Engineer: The target is a DUF3846 domain-containing protein from Nocardia: MRVVLIKPDEAPQTVEISGSMEDILRLLDCDYAETVTLTPATLLLHSDSAKRESRAENVGATVFFQYAGARFEDHIAGNAVIVGVDDEGEFAEPDLNTLMSAVEAYEKNKDR

The starting minibinder is: QFLTEESMAAALERIKETGNLGFTFRVPAAKENMSEEERREYELQIKRMKAFLKEMKEIKKEQQ

Predicted starting complex, target first:
Amino acid sequence: MRVVLIKPDEAPQTVEISGSMEDILRLLDCDYAETVTLTPATLLLHSDSAKRESRAENVGATVFFQYAGARFEDHIAGNAVIVGVDDEGEFAEPDLNTLMSAVEAYEKNKDR
Amino acid sequence: QFLTEESMAAALERIKETGNLGFTFRVPAAKENMSEEERREYELQIKRMKAFLKEMKEIKKEQQ
Repeated sequence: MRVVLIKPDEAPQTVEISGSMEDILRLLDCDYAETVTLTPATLLLHSDSAKRESRAENVGATVFFQYAGARFEDHIAGNAVIVGVDDEGEFAEPDLNTLMSAVEAYEKNKDR
Repeated sequence: QFLTEESMAAALERIKETGNLGFTFRVPAAKENMSEEERREYELQIKRMKAFLKEMKEIKKEQQ
């Protein structure tokens, strides 16, 4: 299963995982993840402890968080992972457009 | 915060009213060497998360 990984100050990339939550937590380098529902089929996952650990701001992931229309009082820190969700609520590969949208968000905001 | 029956119901109602999908919650994760009670709680949390995601998807389909 390929997912989108966004690291601070790096372009989004595709990474292959088994689809387990353990693999996602390994990519996020954390014990617990929080999720933001971006679309009916797309989740953004990030570390719930990264800010307390003073990890770098993730501008690309923060822009995605704002694109979901959520009130945003803060930013996403550290690594973020974007996954899809199938009709049964299981993790799946995100839509092809998801990677392109992540790259676009990164490119628009990388020099800010 | 993990989903509870109360927070799940509130989130789904808010999505129906506003269309806003930006709800956040902590994702359940398995641990090594969980007790039977811990495993049962984990399975409940996973079931709630899957039900929430499925219901949210159904609501958004109806709004399109």

Analyst: All structures and outcomes here are computed predictions, untested by experiment.

Engineer: Is L21F+F23W worth synthesizing for tighter binding?

Analyst: Probably not; predicted binding looks unchanged. Binder loop residue L21 rests on target T37, T39 and P40; phenylalanine keeps P40 and adds a backbone hydrogen bond to T37. On the binder's strand, F23 only grazes the target, whereas W23 pairs with T37's backbone. Despite those bonds, the starting design remains the current lead.

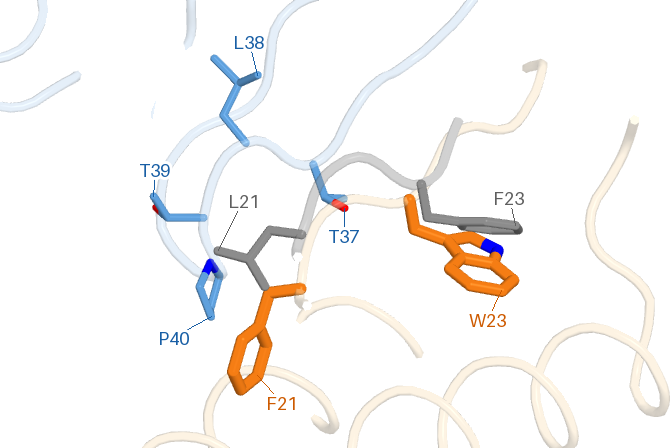
L21F+F23W near target T37, T39 and P40, with old side chains gray, new ones orange and target residues blue. Dashes in these pictures mark polar contacts in a single prediction; only those that persist from model to model count as bonds in the text.

Engineer: Is L53E better, worse or a tie?

Analyst: Worse, as predicted, with no reliable pose. L53, on the binder's second helix, nestles against target L43 and V85. A charge probably suits that hydrophobic patch poorly, so leucine stays.

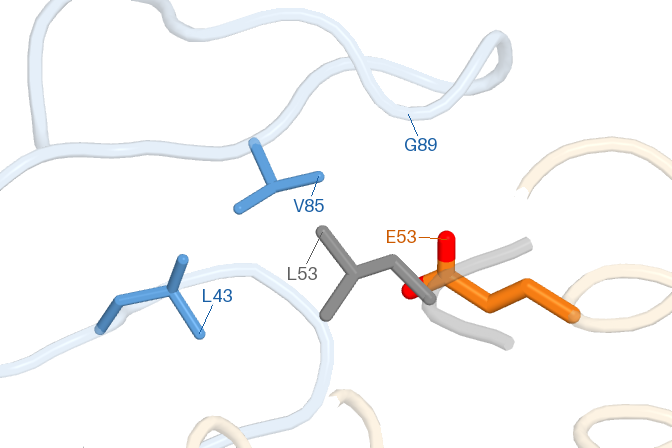
L53E laid onto the earlier pose, near target L43 and V85.

Engineer: Does the binder attach better after E13A+V27A?

Analyst: No, it is expected to attach about as before. Position 13, on the binder's first helix, makes no lasting contact either way. In the loop, A27 loses valine's contact with target T35 but keeps M21, A33 and the backbone bond to A33, suggesting a small residue suffices. Neither substitution is kept.

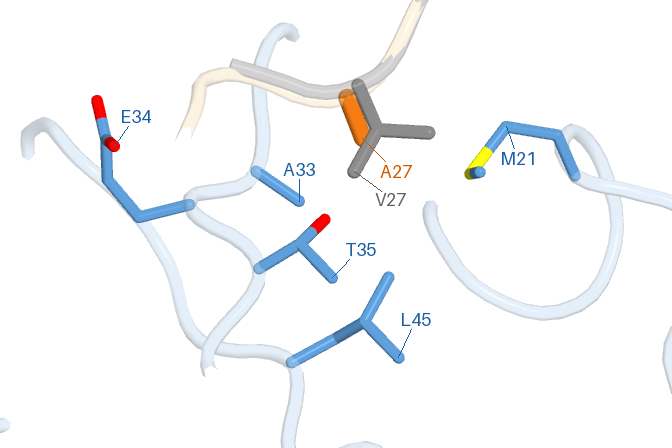
V27A near target M21, A33 and T35.

Engineer: Is binding impaired by M56I?

Analyst: Not at all; predicted binding is enhanced, making this the current lead. Both side chains reach from the binder's second helix to target T37 and P40, and binder K50 now touches target G89. The less flexible isoleucine may fit more snugly, though the contacts don't establish that.

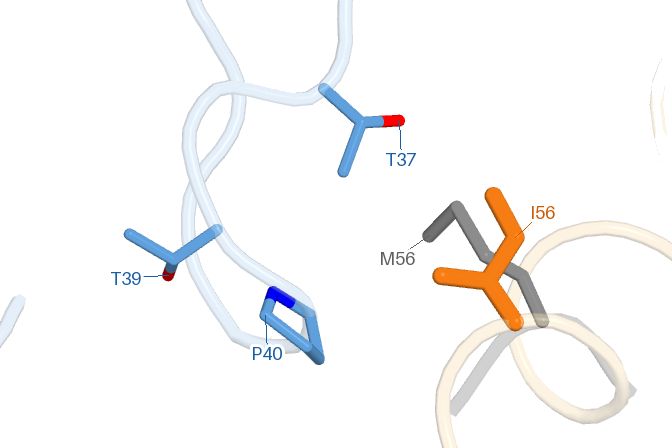
M56I near target T37, T39 and P40.

Engineer: How does A51E alter the interaction?

Analyst: The modelled interaction is essentially unaltered, so the current lead stands. Neither residue at this binder helix position engages the target steadily, and K50's lost contact with target G89 seems to matter little.

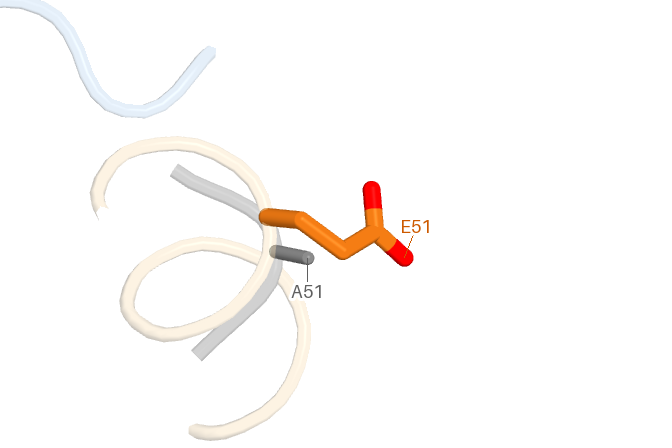
A51E, with no target residue close enough to draw.

Engineer: Would L21M+K60L be worth making?

Analyst: No, it is predicted to bind worse and is dropped. Binder position 21 trades target T37 for L38, while helix position 60 still touches target P40. Binder K31 loses its hydrogen bond to target Y32, and K50 leaves target G89. Neither substitution can be blamed individually.

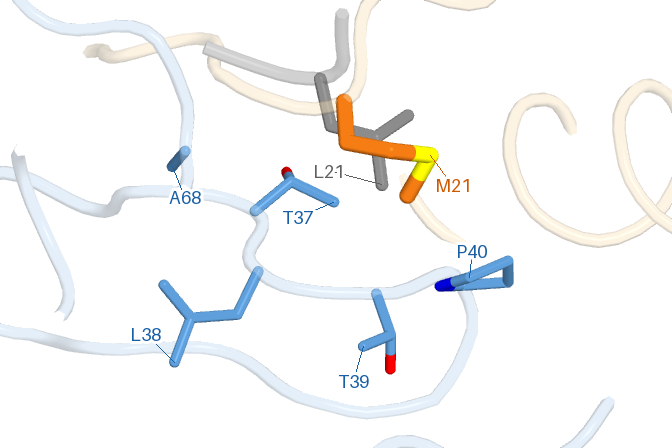
L21M near target T37, L38, T39 and P40.

Engineer: How would you tag K31R+L53E+I56L+K57D?

Analyst: Far worse in predicted binding, with no dependable pose, so it is discarded. In the current lead, binder K31 hydrogen-bonds to target Y32, I56 meets T37 and P40, and K57 forms a salt bridge with D87. Aspartate at 57 would plausibly repel D87, and L53E is already unfavorable alone.

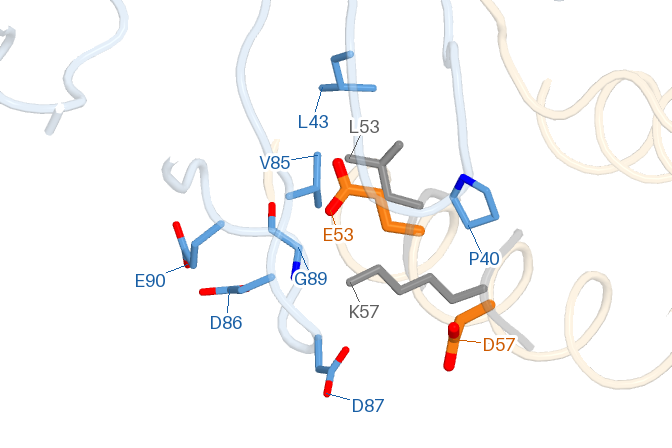
K57D and L53E laid onto the earlier pose, near target L43, V85 and D87.

Engineer: Does L21M+G22A+F25H+R26K make the binder attach better?

Analyst: No, it is predicted to attach far less well, and no pose is trustworthy. These substitutions cover the binder's loop and strand, where F25 pairs with and presses on target T35, and R26 touches Y32 and bridges to D48. Disturbing that segment may be responsible. The current lead stands.

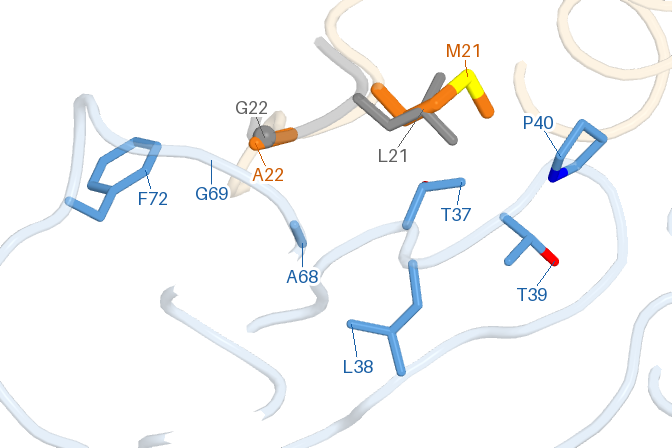
L21M and G22A near target T37, P40 and A68.

Engineer: Does T24V+A29V impair binding?

Analyst: No, computed binding improves, and this becomes the current lead. On the binder's strand, T24 touches target E34; valine also reaches V36 and F65. In the loop, A29 only skims target M21 and L25, whereas valine settles against L25 and Y32. Added hydrophobic contact at either site could explain it.

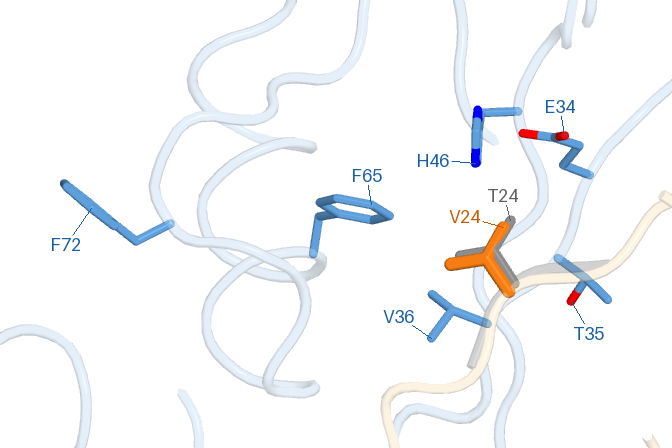
T24V near target E34, V36 and F65.

Engineer: What does L21W+V24Y+V27I+K50R do to the interaction?

Analyst: The predicted interaction is greatly diminished, with no convincing pose, so none is kept. All enlarge contacting binder residues: L21 at target T37 and T39, V24 at V36 and F65, V27 at M21 and T35, and K50, which bridges to E90. Crowding is plausible, but its source is unresolved.

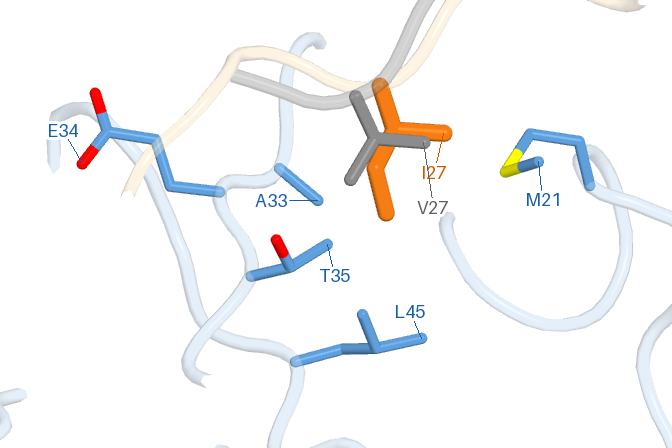
V27I near target M21, A33 and T35.

Engineer: Is G22L+V24T worth synthesizing?

Analyst: No, predicted binding is worse, and the current lead stands. Binder L22 reaches target L38, F65, A68 and G69 but gives up glycine's backbone bond to A68. T24 loses target F65, and binder K57 packs less against V85 and D87. Those losses may outweigh the gains.

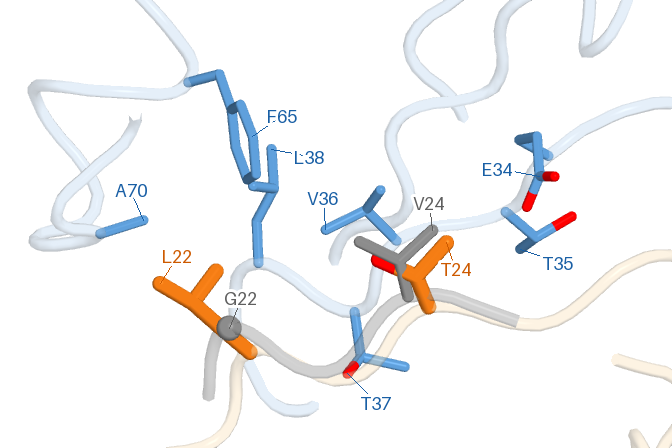
G22L+V24T near target V36, L38 and F65.

Engineer: Better, worse or tie for L21F+V24T+V27A+I56L?

Analyst: Better, by prediction, so it becomes the current lead. Binder F21 adds target P40 and a backbone bond to T37. T24 loses target F65, A27 swaps packing on T35 for A33, and L56 retains T37 and P40. Binder F23 now pairs with target T37, and R26 bridges to E34. Better strand pairing may contribute, although similar T37 bonds bring no gain in L21F+F23W.

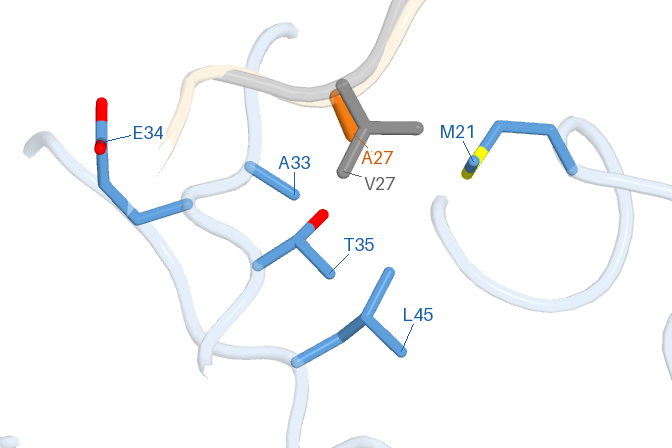
V27A near target M21, A33 and T35.

Engineer: Does the binder attach better with G22L+A30V?

Analyst: Yes, it is predicted to, and this is now the current lead. Binder G22 scarcely meets the target here, while leucine contacts L38 and A70. Previously disengaged loop position 30 reaches target M21 and E22, and binder P28 also meets M21. Unlike in G22L+V24T, glycine has no backbone bond to lose, which may matter, though A30V could supply the gain.

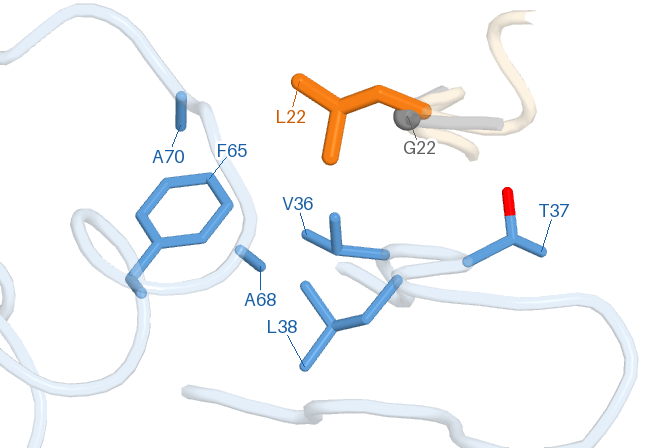
G22L near target L38, A68 and A70.

Engineer: Is binding impaired by V29G+K54R?

Analyst: Yes, severely in the prediction, and the pose changes, so both are dropped. Glycine removes binder V29's contact with target Y32 and may loosen the loop. Helix residue K54 bridges to target E88, whereas R54 merely brushes M100. Keeping the charge does not preserve that bridge here.

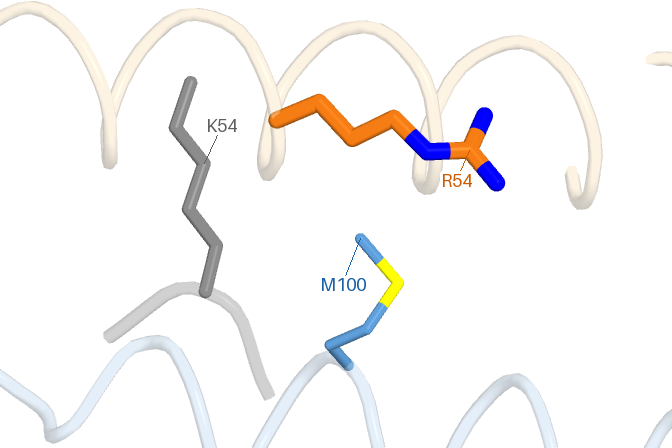
K54R near target M100, with the old binder laid onto the new pose.

Engineer: How does L22P+R26L+A27I+I46L change the interaction?

Analyst: It is sharply diminished in the prediction, and the current lead stands. Binder P22 exchanges target L38 and A70 for A68, and L26 cannot form arginine's salt bridge with D48. I27 keeps its backbone bond but stops packing on target A33; helix position 46 stays uninvolved. Binder P28, V30 and M49 all lose target M21, suggesting that cluster matters.

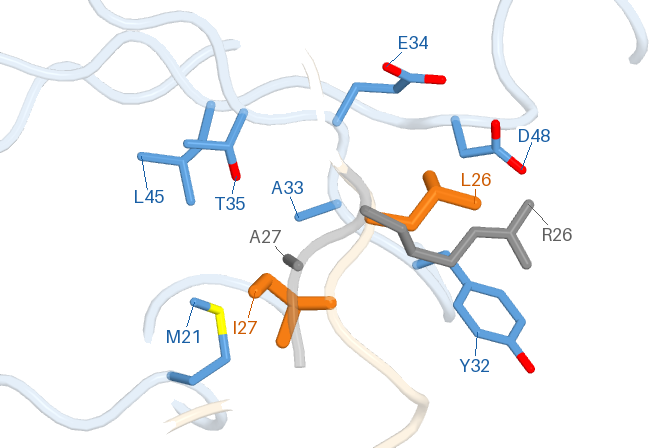
A27I and R26L near target M21, A33 and D48.

Engineer: Is L22F+F23A+F25W+Y42V worth making?

Analyst: Probably not; expected binding is about the same, so it isn't adopted. Binder F22 spreads over target V36, F65 and A68 through A70. A23 keeps the backbone bonds to target T37, and W25 adds T37 to its T35 contact. Binder positions 28, 30 and 42 lose target M21, though V29 gains it. Gains and losses may cancel.

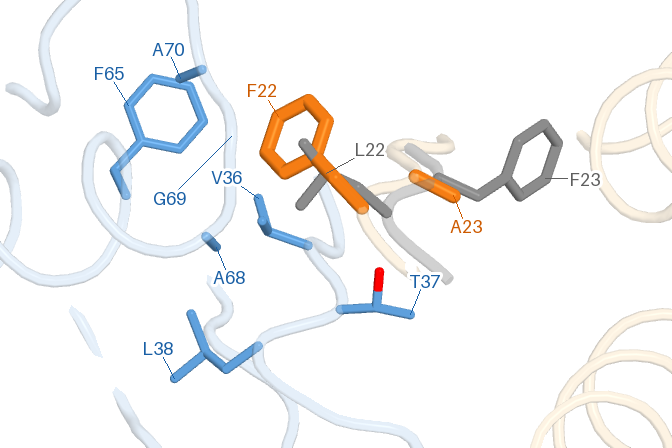
L22F and F23A near target V36, T37, F65 and A70.

Engineer: Which design is best overall?

Analyst: The G22L+A30V candidate, predicted to bind far better than the start, with a confidently modelled interface. Altogether it carries L21F+G22L+V27A+A29V+A30V+M56L: QFLTEESMAAALERIKETGNFLFTFRAPVVKENMSEEERREYELQIKRMKAFLKELKEIKKEQQ

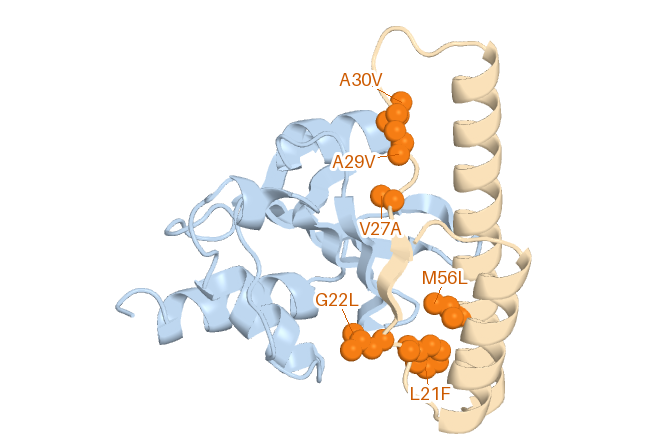
The final complex, target pale blue and binder pale orange, with side chains that differ from the start as orange spheres.

Engineer: What does this target want from a binder?

Analyst: The predictions favor backbone pairing of binder positions 23, 25 and 27 with target T37, T35 and A33. The side chain at 23 looks flexible in identity, 25 accepts large aromatics, 24 threonine or valine, and 27 alanine or valine. Hydrophobic loop residues surround this strand: F21 on target P40, L22 on L38 and A70, V29 on Y32, and V30 on M21. Binder R26 supplies a positive partner for target D48.

On the second helix, the predictions favor leucine at 53 against target L43 and V85, leucine or isoleucine at 56 against T37 and P40, and lysines at 50, 54 and 57 facing target E90, E88 and D87.

The clearest thing to avoid is a negative charge at binder 53. Acid at 57, proline at 22, glycine at 29, replacing R26 or K54, and enlarging several contact residues together also look risky, though that evidence comes only from combined substitutions.